Mutations in a minibinder against a phage protein

A phenylalanine at the very end of the target's chain marked one edge of the binding site, a mostly helical surface rich in aromatic side chains. The target was a phage protein, and the design facing it was a three-helix minibinder of 71 residues.

Target sequence: MSKRTDNFIYFCKYYFSDYLPSLGIEVLNHNETSHGTMEGVKTYYIANILYEGQELTITIDLEEFNNATSMHNMLEIVNKHTYNCMFMYDMDTHSTKDIDDFFKLMYF

Starting binder sequence: LSPEVLRYRDRVLALSRDENMSIREAKERMQRIYDDLVRRYPGDDSPAFRRFAYRLRMFIRLVRMLARAFD

Backbone model:
């Protein structure tokens, strides 16, 4: 595992342990995980959050960070996965929450 | 929260989108913006202000973690 990959794991760890909870999003657990593929070992970061009484799972392929070129791109990786998880739940349950307000919460 | 206070968030977010600035320089400028907020509003202990300042600090710490990873 490269030093760069370890740094992304620490970034995700802080995001789910400290940052998301600071926005009022409850994180039940999170960790890196790996499994084998035909191309080798792939590492993901997985988090389970509690949203409107339901446990939702966020999965981030750490390879996405290798392709990021800016601070904004890296922030978008974690925020986009979180946003999409909540957005899909809101669509399925006909939630009245303004999804754009969720996106603003991801930044503050 | 007043518009003046909320503009601190706008300044931090603008730095997070600046592609001509290193992440380390952006982080340092964000820290100075946060320090200025706390200095200018030292007596504001309202729940809304405390939450805003806390969230701003947490965002800047997130940027610090990115600076380590990207560099």
């Amino acid at each position: 595992m490269s030093k760069r990959t370890d740094n992304f794991i620490y970034f995700c760890k802080y995001y789910f342990s400290d940052y998301l909870p600071s926005l009022g999003i409850e994180v039940l657990n999170h960790n890196e995980t790996s499994h084998g593929t035909m191309e080798g070992v792939k590492t993901y970061y997985i988090a389970n959050i509690l949203y409107e009484g339901q446990e939702l799972t966020i999965t981030i392929d750490l390879e996405e960070f290798n392709n990021a070129t800016s601070m904004h791109n890296m922030l978008e990786i974690v925020n986009k996965h979180t946003y999409n998880c909540m957005f899909m739940y809101d669509m399925d349950t006909h939630s009245t929450k303004d999804i754009d307000d969720f996106f603003k919460l991801m930044y503050f | 929260l007043s518009p003046e206070v909320l503009r601190y968030r706008d300044r931090v977010l603008a730095l997070s989108r600046d592609e001509n600035m290193s992440i380390r320089e952006a982080k340092e400028r964000m820290q100075r913006i946060y320090d200025d907020l706390v200095r200018r509003y030292p007596g504001d202990d309202s729940p809304a202000f405390r939450r805003f300042a806390y969230r701003l600090r947490m965002f800047i710490r997130l940027v610090r973690m990115l600076a380590r990873a990207f560099d």

All structures and outcomes here came from computation, and none was measured in an experiment. Each candidate was made by mutating the incumbent, meaning the best design up to that point.

The first candidate carried F59->I, in the binder's third helix, where the phenylalanine lay against target Y19 and L75. With this mutation, engagement with the target was predicted to be severely impaired. The candidate could not be placed on the target with confidence. Isoleucine is hydrophobic too, but it is shorter and branches close to the backbone, so it probably could not fill the ring's space.

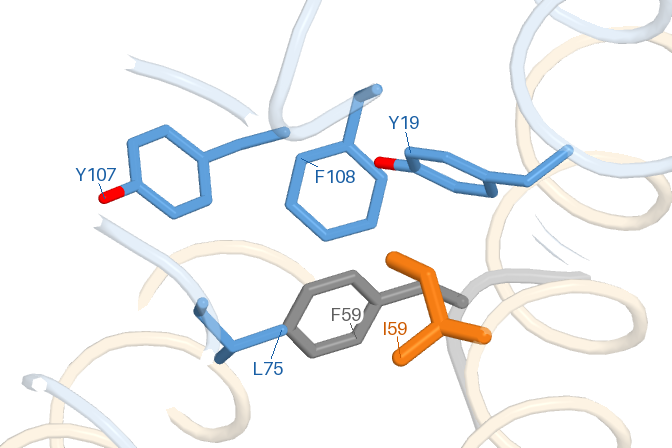
F59->I overlaid on the incumbent's pose, with the old side chain gray, the new one orange, and target Y19, L75, Y107 and F108 blue. Dashes in these pictures mark polar contacts in a single prediction; the discussion ignores those that don't recur across predictions.

Further along that helix, L66->G removed a side chain that touched target F11, M74 and L75. The result was a large loss of predicted affinity, and no reliable pose emerged. Glycine probably left a hollow against these nonpolar residues, and its flexibility may also have weakened the helix.

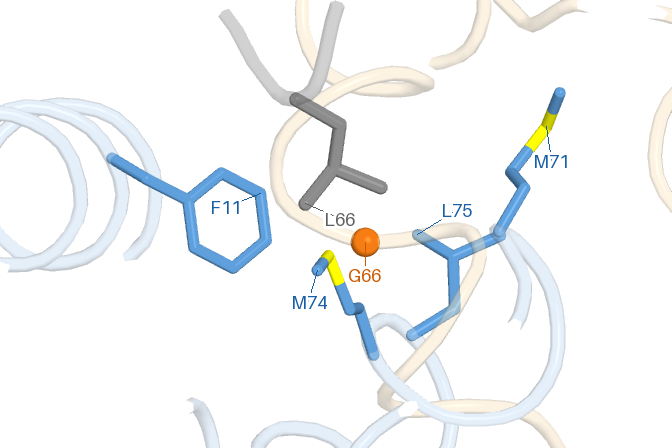
L66->G overlaid on the incumbent's pose, beside target F11, M71, M74 and L75.

R61->Y replaced a third-helix arginine that rested on target Y14. This binder was modelled as much looser than the incumbent, and its placement was uncertain. A rigid ring may have been unable to follow the path of the flexible, charged arginine, although the Y14 contact alone did not explain so large an effect.

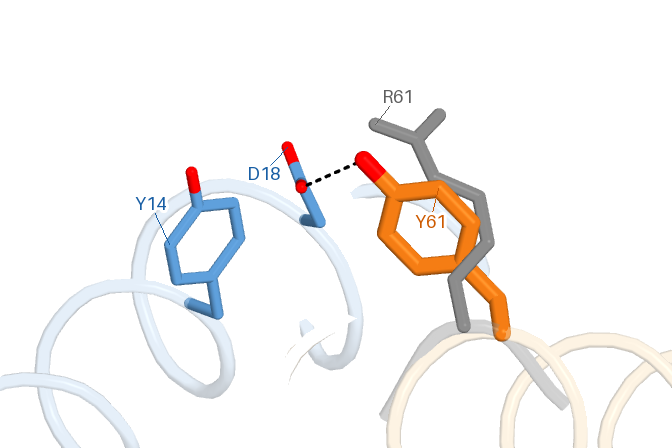
R61->Y with target Y14 and D18.

M58->E + M65->H exchanged two methionines of the third helix for polar residues. Binder M58 had touched target S22 and made a backbone hydrogen bond to Y14, while binder M65 lay against target Y10, F11 and Y14. The predicted affinity far exceeded the incumbent's, and both mutations were carried forward.

Binder E58 still met target S22, and binder H65 stayed on target Y10 and Y14. Binder R68 and A69 now reached target Y10, and A69 gained a backbone hydrogen bond to target N7. In exchange, binder R55 lost its hydrogen bonds to the backbone of target S22 and L23, and binder F59 left target Y19. The helix seemed to have settled more closely at its far end, but neither mutation could be credited alone.

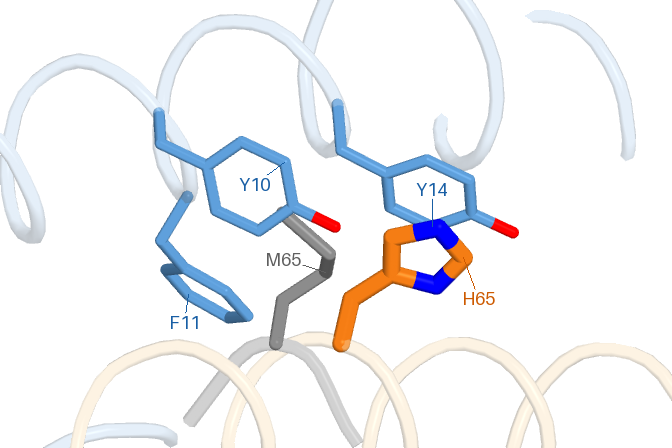
M65->H with target Y10, F11 and Y14.

L62->G stripped the side chain from a third-helix leucine nested among target F11, Y14, Y15, Y19 and L75. On taking this mutation, the binder was expected to engage the target far more weakly. No dependable pose was found. The likely cause was an emptied aromatic pocket in the middle of the interface, perhaps together with a less stable helix.

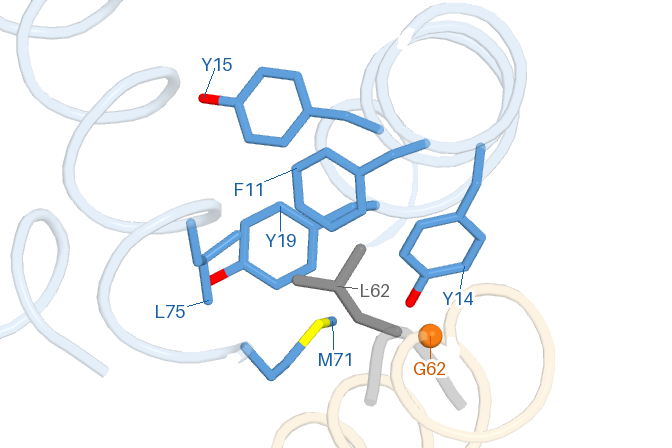
L62->G with target F11, Y14, Y15, Y19, M71 and L75.

L62->E put a charged side chain in place of the same leucine, among the same target rings and L75. Predicted affinity fell steeply, and the binding pose was again unresolved. Glutamate has roughly the reach of leucine, but burying a carboxylate means stripping away its water, which suggested that the pocket needed nonpolar character as well as bulk.

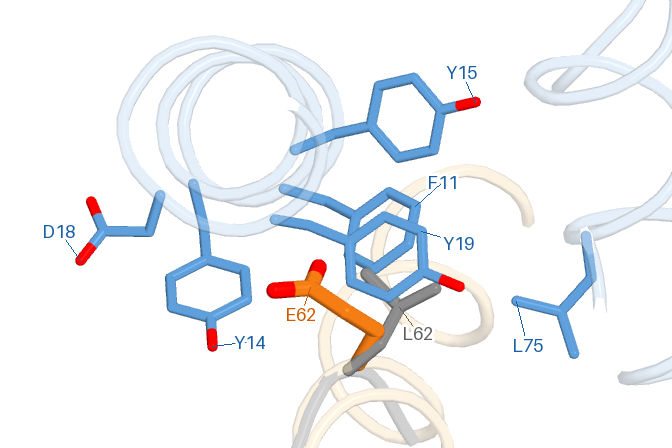
L62->E overlaid on the incumbent's pose, among target F11, Y14, Y15, D18, Y19 and L75.

The next candidate was R29->Q + F59->L + L66->F + F70->L. Binder R29, in the second helix, had no lasting contact with the target. In the third helix, F59 touched target L75 and Y107, L66 touched target F11, M71, M74 and L75, and F70 touched target R4, N7, F8, F65 and M74. The binder was computed to be looser than the incumbent, and the mutations were dropped.

The pose shifted. Binder L59 met target M71, F66 met target F11, F65, A68 and M74, and L70 met target F65 and A68 while making a backbone hydrogen bond to R4. The binder's first helix picked up contacts, but binder R17, I23 and L62 lost target H72, M71 and L75, respectively. Redistributing hydrophobic bulk may have moved the binder off its better fit, though no single mutation could be blamed.

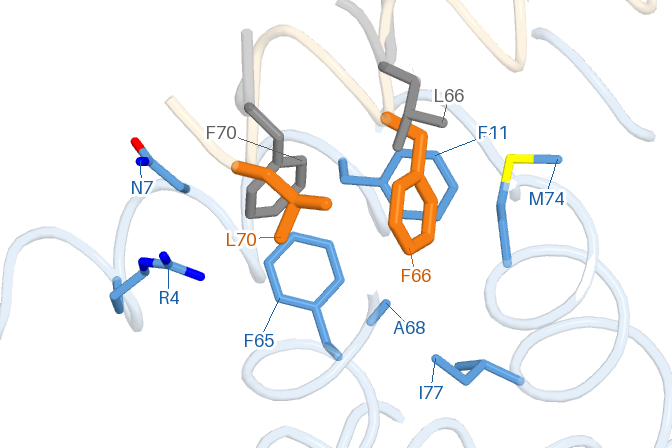
L66->F + F70->L with target R4, N7, F11, F65, A68, M74 and I77.

S16->E lengthened a first-helix serine that only grazed target M71 and H72. The affinity predicted for this candidate exceeded the incumbent's, and it became the new incumbent. The glutamate lay against target M71, H72 and L75 and hydrogen-bonded to H72, while binder E19, in the adjoining loop, gained a contact with target S70. The longer side chain probably bridged a gap that serine could not, bringing a good hydrogen-bond acceptor to the histidine.

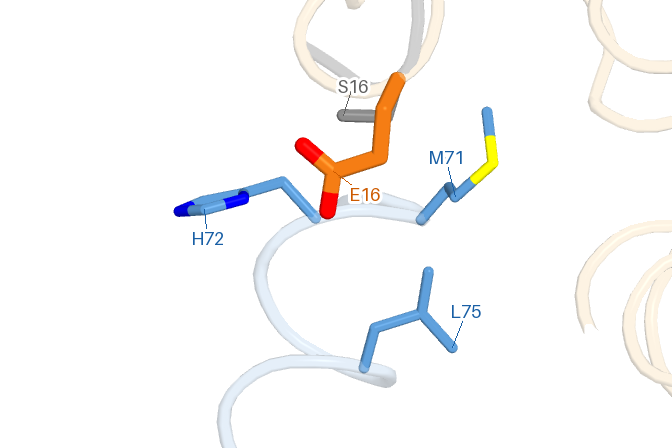
S16->E with target M71, H72 and L75.

R64->K swapped one positive residue for another at a third-helix position with no persistent target contact. Engagement was predicted to be preserved, and the incumbent stayed. The lysine found no partner on the target either, which probably explained the indifference.

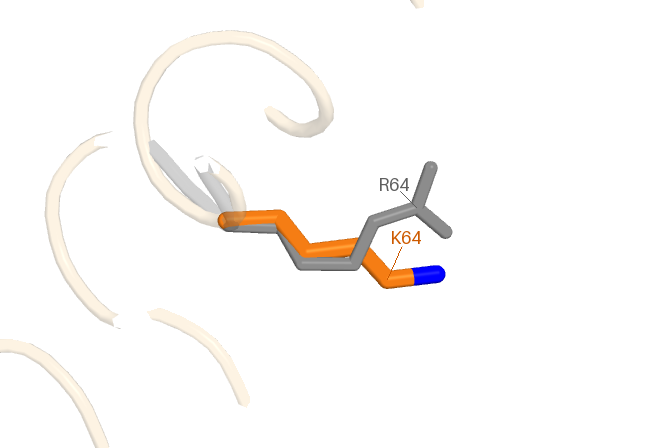
R64->K, with no target residue near enough to draw.

Y41->F removed the hydroxyl from a binder loop tyrosine that lay away from the interface. Predicted affinity was about level, so the mutation was not kept. The phenylalanine also stayed clear of the target, and the hydroxyl appeared to matter little to the complex.

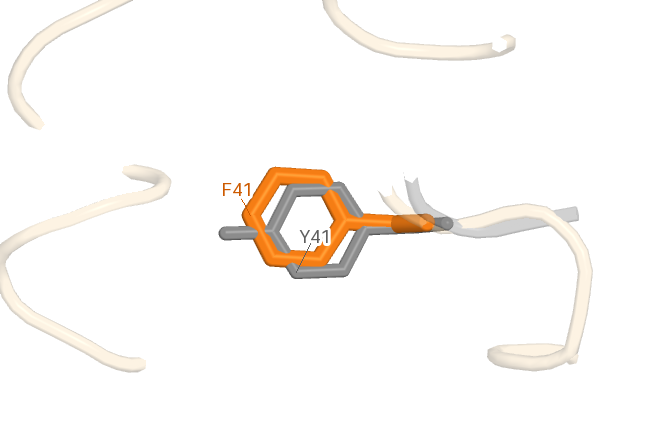
Y41->F, with no target residue close enough to show.

E16->N + A26->L + H65->L + A69->R altered all three helices. Binder E16 had contacted target M71, H72 and L75, with its hydrogen bond to H72, and binder A26 had just brushed M71. Binder H65 lay on target Y10 and Y14, and binder A69 touched target N7 and Y10, with a backbone hydrogen bond to N7. The candidate was modelled as far looser than the incumbent and had no trustworthy pose. Asparagine may have fallen short of target H72, or larger residues at the alanine positions may have crowded the interface, but the four effects could not be separated.

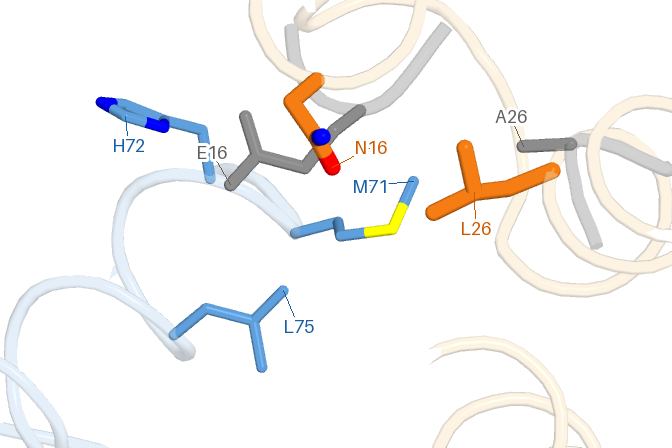
E16->N + A26->L overlaid on the incumbent's pose, near target M71, H72 and L75.

R17->A + L62->S shortened a first-helix arginine that touched and hydrogen-bonded to target H72, along with the leucine surrounded by target F11, Y14, Y15, Y19 and L75. Predicted affinity trailed the incumbent's by a wide margin, and the binder could not be reliably positioned. A small polar serine in the pocket was a plausible cause, given the glycine and glutamate results there, although losing the arginine may have contributed.

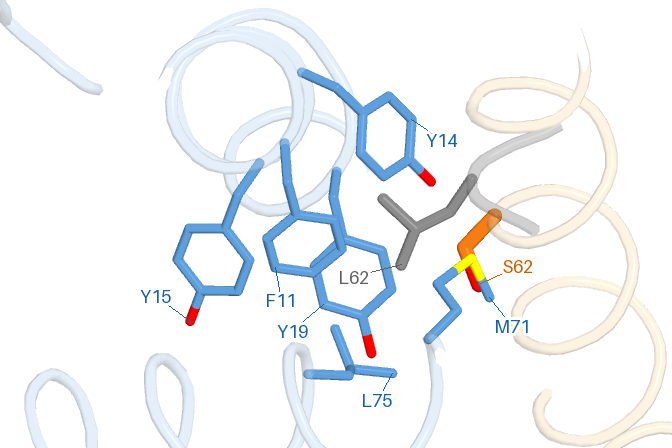
L62->S with target F11, Y14, Y15, Y19, M71 and L75.

A53->V + R68->I changed two third-helix residues, an alanine with no regular target contact and an arginine that leaned on target Y10. With both in place, engagement was expected to be about the same, and the incumbent was retained. Binder V53 stayed off the target and I68 still met Y10, suggesting that this contact relied on the side chain's hydrocarbon more than on its charge.

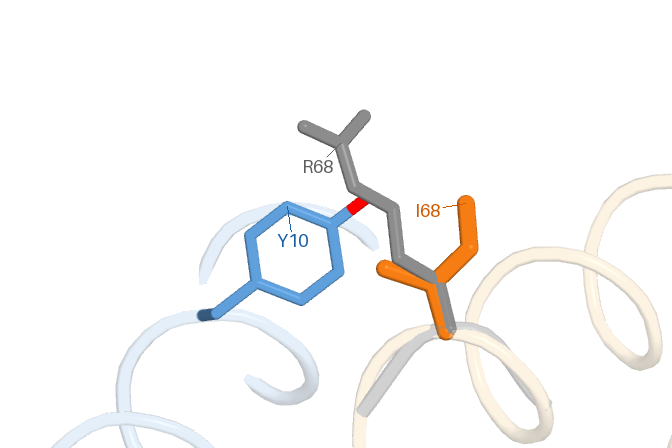
R68->I with target Y10.

In the first helix, L13->I + E16->K changed a leucine that skimmed target Y107 and F108, and reversed the charge of the glutamate that met target M71, H72 and L75. The pair brought a large predicted loss of affinity, with no convincing pose. Lysine cannot accept a hydrogen bond from target H72 as glutamate can, which offered one explanation. Isoleucine's branching might also have disturbed the helix.

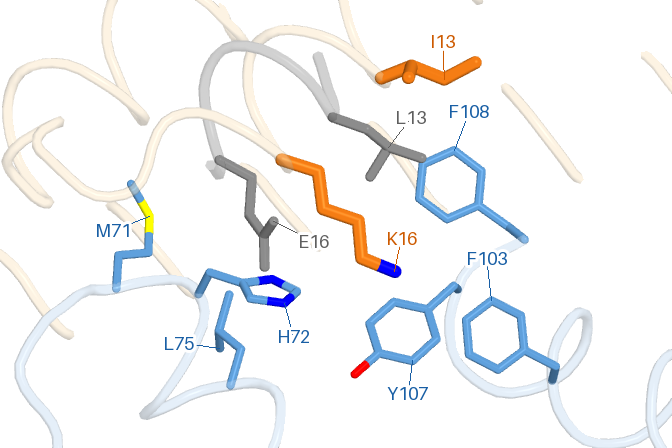
L13->I + E16->K overlaid on the incumbent's pose, with target M71, H72, L75, F103, Y107 and F108.

V63->A + A69->E trimmed a third-helix valine that touched target M71, and enlarged the alanine that sat against target N7 and Y10 with its backbone bonded to N7. This binder was predicted to be much looser than the incumbent, and its position on the target was left in doubt. Lost packing against M71, a charge forced into a tight space, or both could have been responsible.

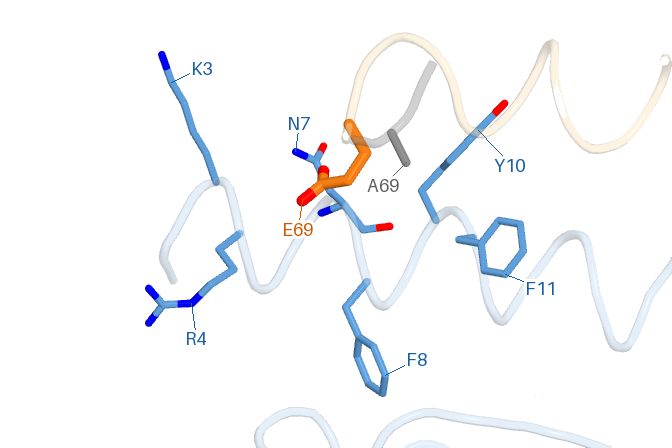
A69->E overlaid on the incumbent's pose, near target K3, R4, N7, F8, Y10 and F11.

K27->H + A53->V + R68->I + F70->A combined a second-helix mutation with three in the third helix. Binder K27 and A53 had no sustained target contact, R68 touched target Y10, and F70 lay against target N7, F8, F11, F65 and M74. The computed affinity exceeded the incumbent's, and all four mutations were carried forward.

Binder H27, V53 and A70 held no lasting contacts, while I68 remained on target Y10. Binder H65 gained a hydrogen bond to Y10, and binder A69 traded Y10 for target F8. Binder R9 reached target L105, as binder R55 lost a hydrogen bond to that residue's backbone. Since A53->V + R68->I had been neutral, the gain probably involved K27->H, F70->A or the combination. Removing the bulky ring may have let the end of the helix seat better, but no candidate isolated that change.

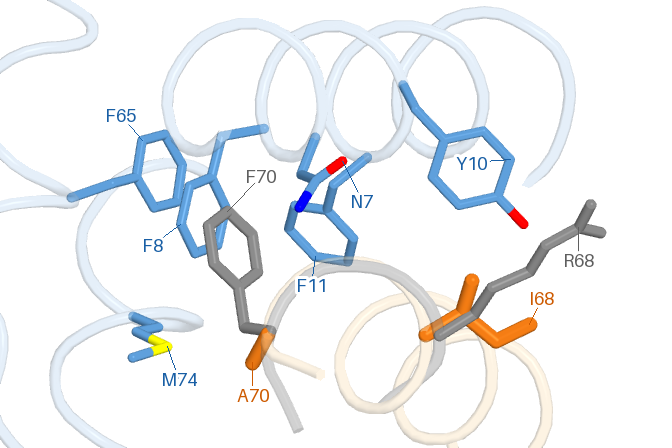
R68->I + F70->A with target N7, F8, Y10, F11, F65 and M74.

E58->Y put a ring in place of the third-helix glutamate that touched target Y19 and S22. With this mutation, engagement was predicted to be impaired, and the incumbent stood. The tyrosine met the same target residues, and binder F59 gained a contact with target Y107, so the contacts did not explain the decline.

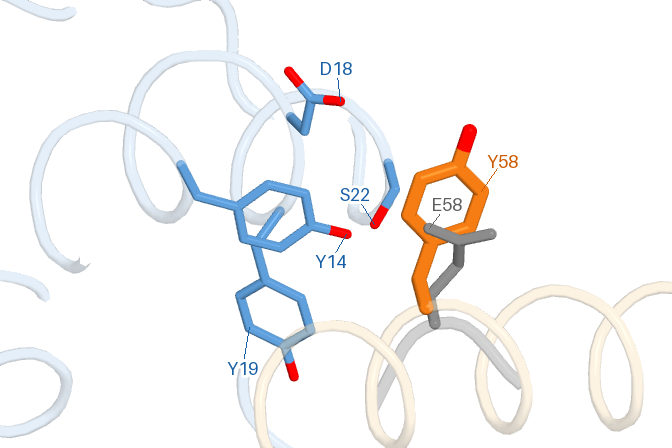
E58->Y with target Y14, D18, Y19 and S22.

The best design overall carried S16->E + K27->H + A53->V + M58->E + M65->H + R68->I + F70->A. It was predicted to bind far better than the starting design, and its interface was modelled with confidence.

Final binder sequence: LSPEVLRYRDRVLALERDENMSIREAHERMQRIYDDLVRRYPGDDSPAFRRFVYRLREFIRLVRHLAIAAD

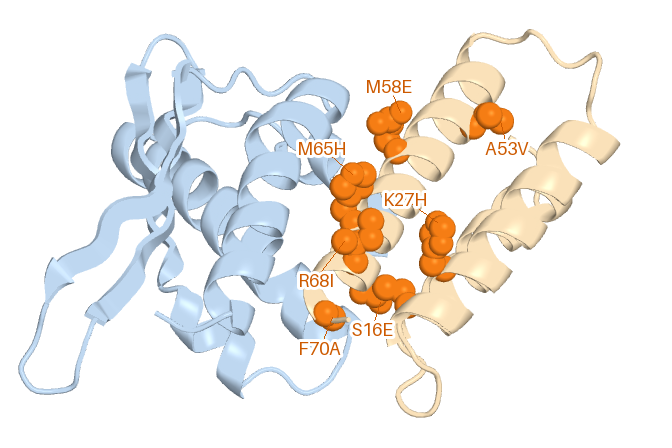
The final complex, with the target pale blue, the binder pale orange, and side chains that differ from the start as orange spheres.

The predictions favored a hydrophobic stripe along the binder's third helix: phenylalanine at 59 against target L75 and M106, leucine at 62 among target F11, Y14, Y15, Y19 and L75, and leucine at 66 against target F11, M71, M74 and L75. Beside the stripe, they favored glutamate at binder position 16, hydrogen-bonded to target H72, and glutamate over tyrosine at 58. Support for binder V63 on target M71, H65 on target Y10 and Y14, and a small A69 beside target N7 came only from combined mutations.

The changes to avoid were shrinking the stripe's side chains, making position 62 polar, and replacing binder R61 with tyrosine. Less certainly, the predictions also disfavored asparagine or lysine at 16 and large charged residues at 69. Binder positions 41, 53, 64 and 68 tolerated the mutations tried, and position 70 did not need its ring in the final design.